The target was a MerR-family helix-turn-helix regulatory protein from Rhodoblastus acidophilus, possibly a single domain of it. The site was mostly loops, bordered by a few helical residues.

Target sequence: MNAPLDIPKFSTADVANAAGIPVETLRTWVKRGDLALIHGTPDRFSPGVGRTRQFTLRRALNVVLTAELVRNNLSVKEASQAALNFTDIGEGVYDPSEDALTDESVPARDPGELFRDGETVLVVRFPKGGGRIEASVERLEDAVTTLFSRENKEFYSAFLVDLDAVHDRANSILNKYHV

Starting 64-residue minibinder: MDLDEEIEKVKRNSKPGKLSKEPKEELRKALKSYLDANGIDYDEKMLFKILKYIIRKIEEYLEQ

A model of the two together, with the target as the first chain:
């Protein structure tokens, strides 16, 4: 059973530890506004004498994934926006009709969650000739089938991240003291 | 910032059930403003997916 994603409860130190980065590095990312987040209050401050930053699990997962991407040579802004595709964007078929916004169908994947079947990967694609990367969350089998297909001829190279492993490790580190 | 405030406003002012057109449109405006202010690139497909999730979570909250 997954922990609630949008409850603020993790310190900057907890999140930096889970992400494998120095606390001061995470503080710098926050101060500079490099982290791209949509759902939940980005940084909750506790009432009291001093303000204590509290991260949600969703925000923490974005930081963990961002750190992994930065270790693989993406800039912090690029990495965080790529990670947003996992943490803040779910699955769904685009339908501009007003009624589609209230459709009760359950998507294959909600933001911040793994696919319920198959393995979940983040696919980071590098445009031919340079330019802005493209990132998407896919099932591994679909990613492998279409990675360099005719429909993806705009890309010669891609980078894959095992989101099952990232998600499970981050949750293990962050939630081992919470039942 | 303004997105979270709009979400909380809709939660406070809405009855259980499906949201009407007006709060949905206000949420769309707040989301677009938030994405623009934070330099987050989006297209209509992304906007749709994010907004649909926000609406569903609000409606689930109202039904508890």
């Amino acid at each position: 059973m997954n922990a609630p994603l949008d409850i603020p409860k993790f310190s900057t130190a907890d999140v930096a530890n889970a992400a494998g980065i120095p606390v001061e590095t995470l503080r710098t990312w926050v101060k500079r506004g490099d982290l791209a987040l949509i759902h939940g209050t980005p940084d909750r401050f506790s009432p009291g004498v001093g303000r204590t930053r509290q991260f949600t699990l969703r925000r923490a997962l974005n930081v963990v994934l961002t750190a992994e991407l930065v270790r693989n040579n993406l800039s912090v802004k690029e990495a965080s926006q790529a990670a947003l595709n996992f943490t803040d964007i779910g699955e769904g078929v685009y339908d501009p009709s007003e009624d589609a916004l209230t459709d009760e169908s359950v998507p294959a994947r909600d933001p911040g969650e793994l696919f319920r079947d198959g393995e979940t990967v983040l696919v980071v694609r590098f445009p031919k000739g340079g330019g802005r990367i493209e990132a998407s969350v896919e099932r591994l089998e679909d990613a492998v089938t279409t990675l360099f297909s005719r429909e993806n001829k705009e890309f010669y190279s891609a980078f894959l991240v095992d989101l099952d492993a990232v998600h499970d490790r981050a949750n293990s580190i962050l939630n081992k003291y919470h039942v | 910032m303004d997105l979270d405030e709009e979400i909380e406003k809709v939660k406070r002012n809405s009855k259980p059930g499906k949201l009407s057109k007006e709060p949905k449109e206000e949420l769309r405006k707040a989301l677009k403003s938030y994405l623009d202010a934070n330099g987050i690139d989006y297209d209509e497909k992304m906007l749709f997916k994010i907004l649909k999730y926000i609406i569903r979570k609000i409606e689930e909250y109202l039904e508890q």

No experimental measurements were used; all structures and binding effects were computational predictions. Each candidate added mutations to the reference, meaning the best binder so far.

## Candidate 1

The binder mutations were Asp4 to Tyr, Lys18 to Arg and Ile40 to Val. Asp4 had grazed target residues 40–42, Lys18 had salt-bridged Glu104, and Ile40 had touched Ala36. The complex was predicted to form less readily. Tyr4 hydrogen-bonded to the target's Ile38 and His39 backbone, Arg18 met Thr102, and Val40 met Leu84. The lost salt bridge may have outweighed these gains.

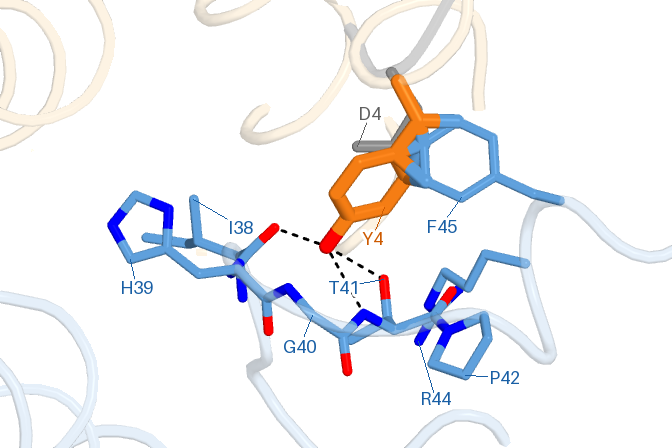
Asp4 to Tyr near target Ile38, His39 and Phe45, with the old side chain gray, the new orange and the target blue. Here and below, any dashes link polar atoms that lie close in one sampled model; a bond that most other predictions lack is treated as absent in the text.

## Candidate 2

Lys24 to Asn replaced a residue touching target Thr102. Tyr53 to Leu replaced one that lay against His39, Asp110 and Pro111 and hydrogen-bonded to Arg58. Predicted binding deteriorated sharply, with no reliable placement of the binder. Leucine lacks both ring and hydroxyl, a plausible cause, though Asn24 could have contributed.

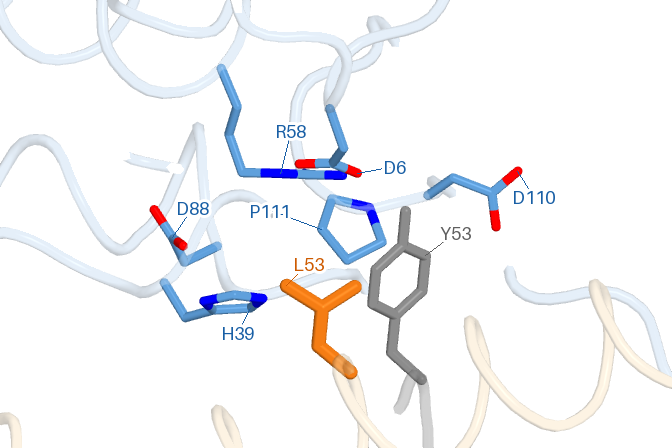
Tyr53 to Leu near target His39, Arg58, Asp110 and Pro111.

## Candidate 3

Asp4 to Ser altered a marginal contact, and Phe48 to Val replaced a ring resting against target Tyr94, Asp95, Ala100 and Leu101. Honestly, the prediction looked like a step backward. Ser4 stayed marginal and Val48 reached only Tyr94, probably being too small to span that patch.

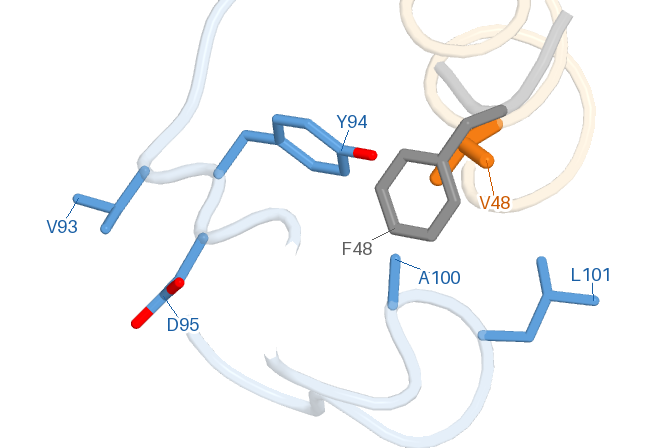
Phe48 to Val near target Tyr94, Asp95, Ala100 and Leu101.

## Candidate 4

Next came Lys21 to Tyr, Leu35 to Glu and Ile40 to Glu. Lys21 had brushed target Glu98, while Leu35 and Ile40 had covered Ile38 and Ala36. Relative to the reference, computed binding fell steeply, and no dependable pose emerged. Putting carboxylates against nonpolar side chains was probably costly.

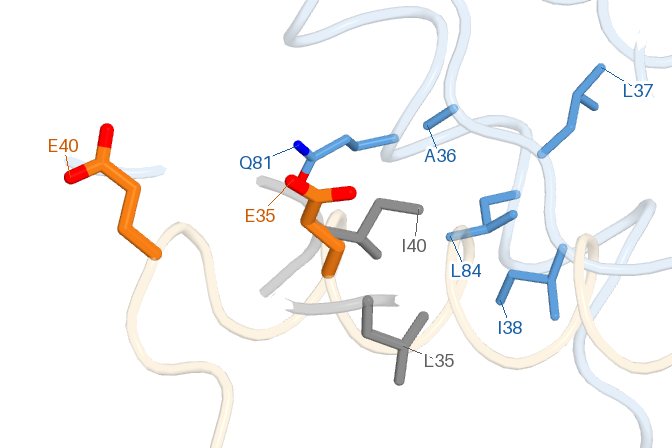
Ile40 to Glu and Leu35 to Glu, overlaid on the reference pose near target Ala36 and Ile38.

## Candidate 5

Glu44 to Val changed a slight contact with target Tyr94, and Arg56 to Tyr replaced the salt-bridge partner of Asp110. With these mutations, the complex was predicted to form far less readily, and its geometry was uncertain. Tyrosine cannot supply arginine's positive charge, which may explain the drop.

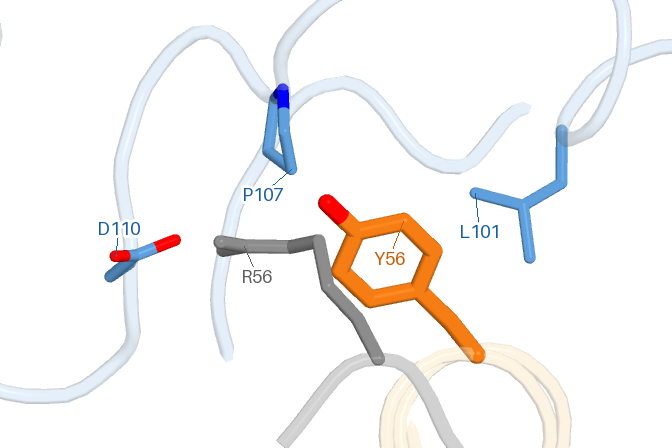
Arg56 to Tyr near target Pro107 and Asp110.

## Candidate 6

This combined Tyr34 to Trp, Tyr53 to Ser and Arg56 to Trp. Tyr34 had touched target Leu37 and Ile38, hydrogen-bonding to the former's backbone, and the other two had both engaged Asp110. Modelled binding deteriorated badly, leaving no trustworthy pose. Losing the Tyr53 ring and Arg56 charge together may have unmoored that helix.

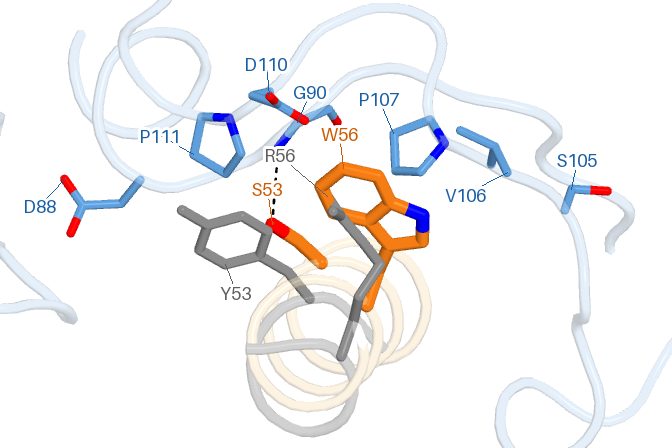
Tyr53 to Ser and Arg56 to Trp near target Asp110 and Pro111.

## Candidate 7

Asp4 to Glu came with Leu35 to Phe and Lys45 to Arg. Asp4 had been peripheral, Leu35 had touched target Ile38, and Lys45 had touched Tyr94. This looked like a big step backward in the prediction. Glu4 skimmed Thr41 and Arg45 kept Tyr94, but Phe35 found no stable partner, suggesting the ring fitted poorly.

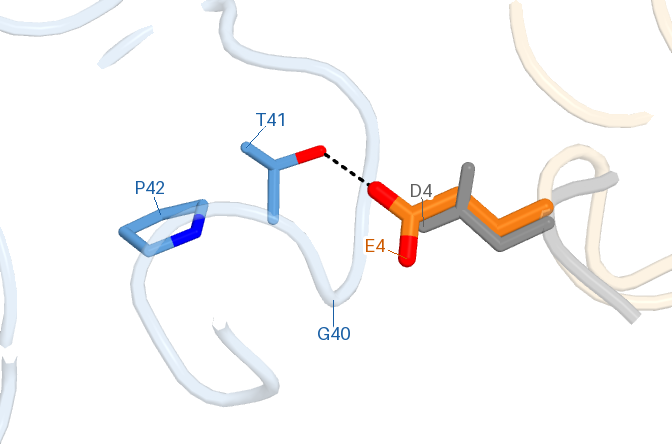
Asp4 to Glu near target Gly40, Thr41 and Pro42.

## Candidate 8

Leu31 to Ala trimmed a residue grazing target Ile38, and Lys45 to Arg revisited the Tyr94 contact. Predicted binding was essentially unchanged, and the reference stayed. Ala31 made no lasting contact, while Arg45 still lay against Tyr94. Either long, basic side chain apparently served, making Arg45 an unlikely culprit in the previous candidate.

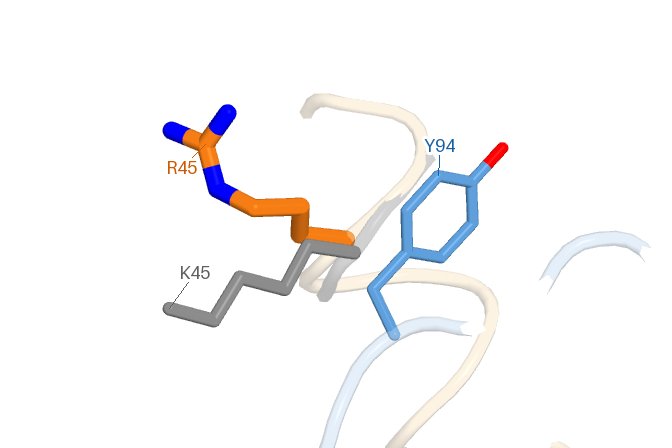
Lys45 to Arg beside target Tyr94.

## Candidate 9

Asp4 to Asn, Glu44 to Asp and Ile55 to Val changed light contacts with target residues 40–42, Tyr94 and Leu101, respectively. The complex was predicted to form more readily, and this became the reference. Shorter Asp44 settled against Tyr94, Asn4 and Val55 stayed peripheral, and binder Lys18 gained Thr102. A closer fit may have helped, but no mutation was tested alone.

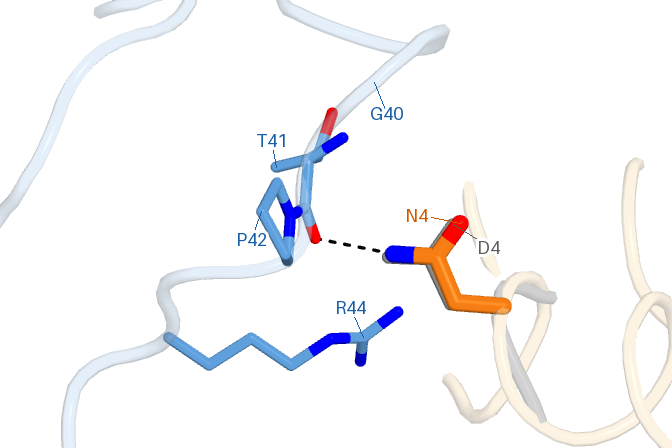
Asp4 to Asn near target Gly40, Thr41 and Pro42.

## Candidate 10

Tyr34 to Arg replaced the ring at target Leu37 and Ile38, and Ile50 to Val shortened a residue touching Ile38 and Ile89. Computed binding improved, and both mutations were carried forward. Arg34 hydrogen-bonded to the target's Ile38 and Gly40 backbone, while Val50 kept only Ile38. Binder Asn38 took over the Leu37 hydrogen bond and Phe48 gained Val93, although Asp41 lost a backbone bond to Gln81. Arginine's reach and multiple donors plausibly suited this loop's exposed carbonyls.

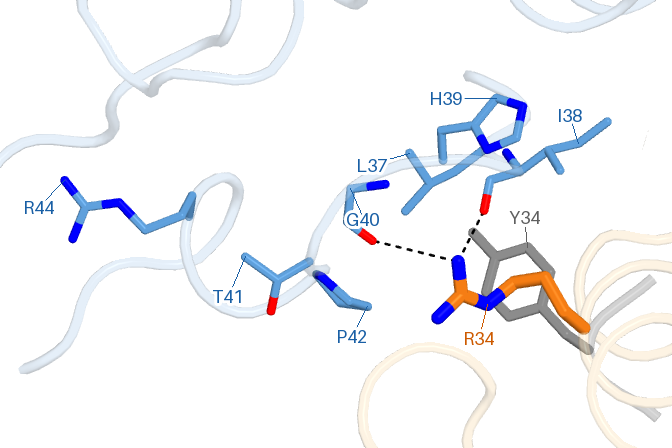
Tyr34 to Arg near target Leu37, Ile38 and Gly40.

## Candidate 11

The mutations were Lys18 to Tyr, Leu31 to Asp and Tyr53 to His. Lys18 had hydrogen-bonded to the target's Thr102 backbone, Leu31 had grazed Ile38, and Tyr53 still bridged His39, Arg58, Asp110 and Pro111. The prediction looked like a major setback, with no convincing pose. Histidine may have lacked tyrosine's reach, or charged Asp31 may have disturbed the binder's fold.

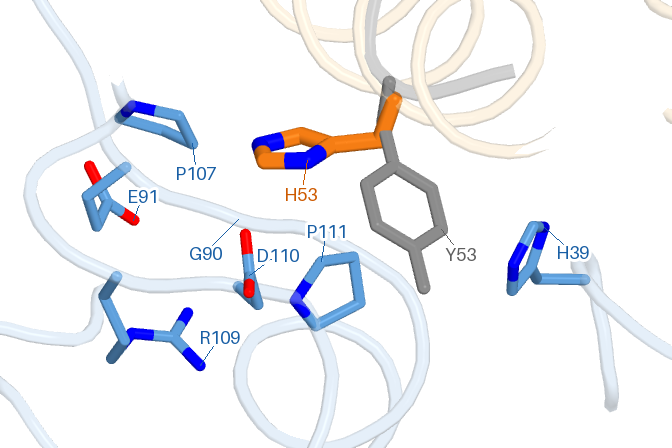
Tyr53 to His near target His39, Asp110 and Pro111.

## Candidate 12

Leu35 to Phe and Ile40 to Leu reshaped residues that both touched target Ile38, with Ile40 also reaching Ala36 and Leu84. Relative to the reference, modelled binding declined. Phe35 held Ile38, and Leu40 traded Ala36 for Gln81. Elsewhere, binder Lys24 gained a salt bridge to Glu98, Phe48 swapped Val93 for Pro96, and Lys49 lost Gly92. These mixed changes offered no clear explanation.

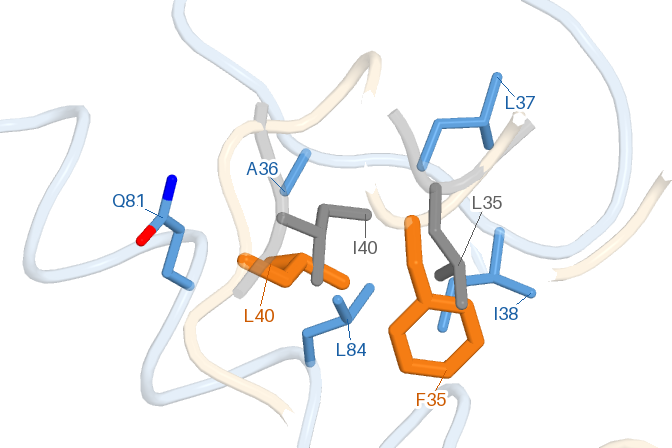
Ile40 to Leu and Leu35 to Phe near target Ala36, Ile38, Gln81 and Leu84.

## Candidate 13

Lys21 to Leu replaced a residue now touching target Glu98, and Tyr53 to Phe removed the hydroxyl from the partner of Arg58. The complex was predicted to form less readily. Leu21 made no persistent contact, while Phe53 kept His39 and Pro111 but lost Arg58 and Asp110. Binder Asn4, Lys24 and Asn38 also shed contacts. The ring seemed to preserve the pose, with the hydroxyl probably adding grip.

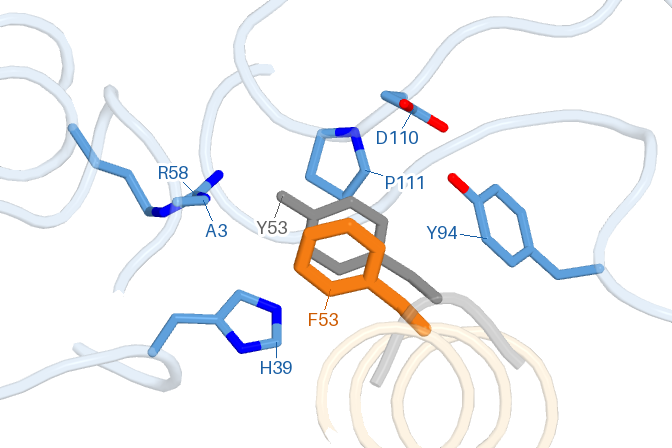
Tyr53 to Phe near target His39, Arg58, Asp110 and Pro111.

## Candidate 14

Lys18 to Thr and Met46 to Phe changed the contacts with target Thr102 and Ile89. Predicted binding deteriorated substantially. Thr18 still touched Thr102 but lost the backbone hydrogen bond, and Phe46 reached both Ile38 and Ile89. Binder Lys24 and Glu59 gained hydrogen bonds to Thr102, but Asn38 let go of Leu37. The rigid ring may have displaced that loop.

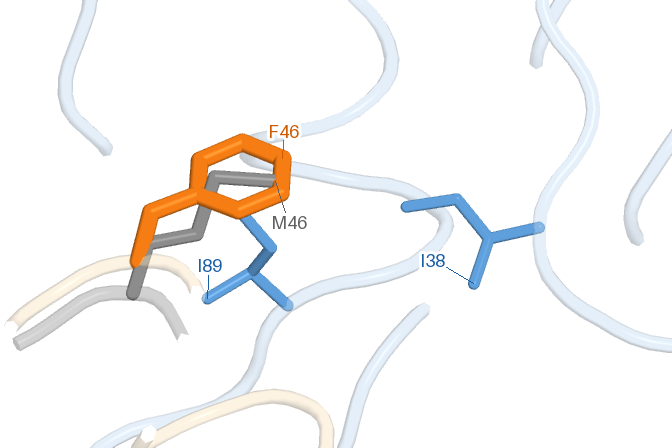
Met46 to Phe beside target Ile38 and Ile89.

## Candidate 15

Lys57 to Arg and Glu59 to Met altered faint contacts with target Asp110 and Thr102. Honestly, this looked like an improvement in the prediction, and it became the reference. Arg57 had no consistent partner, but Met59 nestled against Thr102. Binder Asn38 gained a backbone hydrogen bond to Gln81, and Lys52 bonded to Ser105. Methionine may have suited threonine's methyl group while removing a negative charge near an acidic loop.

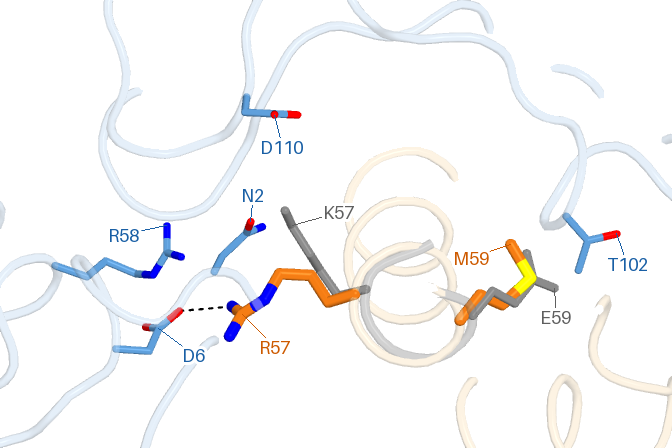
Lys57 to Arg and Glu59 to Met near target Thr102 and Asp110.

## Candidate 16

Asn38 to Trp replaced a residue touching target Ala36 and hydrogen-bonding with Leu37 and Gln81. Phe48 to Met replaced the ring spanning Val93, Tyr94, Asp95, Ala100 and Leu101. Against the reference, computed binding weakened. Trp38 kept those contacts and added target Leu35, but Met48 reached only Tyr94 and Pro96, and binder Lys24, Asp44 and Lys49 each lost a contact. As with valine, losing the broad ring was the likelier cause.

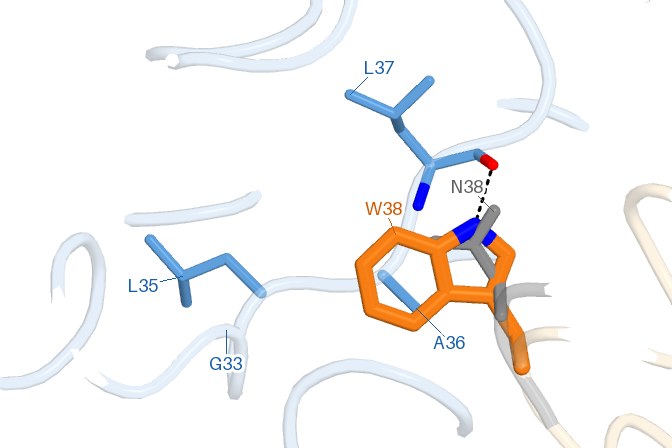
Asn38 to Trp near target Leu35, Ala36 and Leu37.

## What the target wanted

Candidate 15 was the best overall, with a confidently modelled interface and far better predicted binding than the start. It carried Asp4 to Asn, Tyr34 to Arg, Glu44 to Asp, Ile50 to Val, Ile55 to Val, Lys57 to Arg and Glu59 to Met.

Final sequence: MDLNEEIEKVKRNSKPGKLSKEPKEELRKALKSRLDANGIDYDDKMLFKVLKYIVRRIMEYLEQ

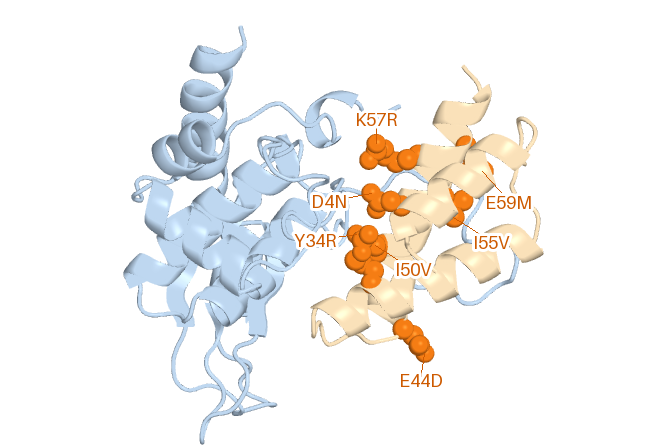
The final complex, with the target pale blue, the binder pale orange and mutated side chains as orange spheres.

Although mutations were always tested in groups, the predictions favored two aromatic anchors on the binder's third helix: Phe48 across the target's Tyr94–Leu101 patch, and Tyr53 against His39 and Pro111, hydrogen-bonded to Arg58. They favored positive Lys52 and Arg56 opposite target Asp103 and Asp110, with binder Asp41 facing Arg132.

Around target residues 36–40, the preferred pattern was hydrogen-bond donors, Arg34 and Asn38, beside aliphatic Leu35, Ile40 and Val50. Binder Met46 covered target Ile89, while Lys18 and Met59 met Thr102.

The changes to avoid, judging by the less favorable predictions, were replacing either anchor, removing the Arg56 charge, putting acids at binder positions 35 and 40, and introducing phenylalanine at 35 or 46.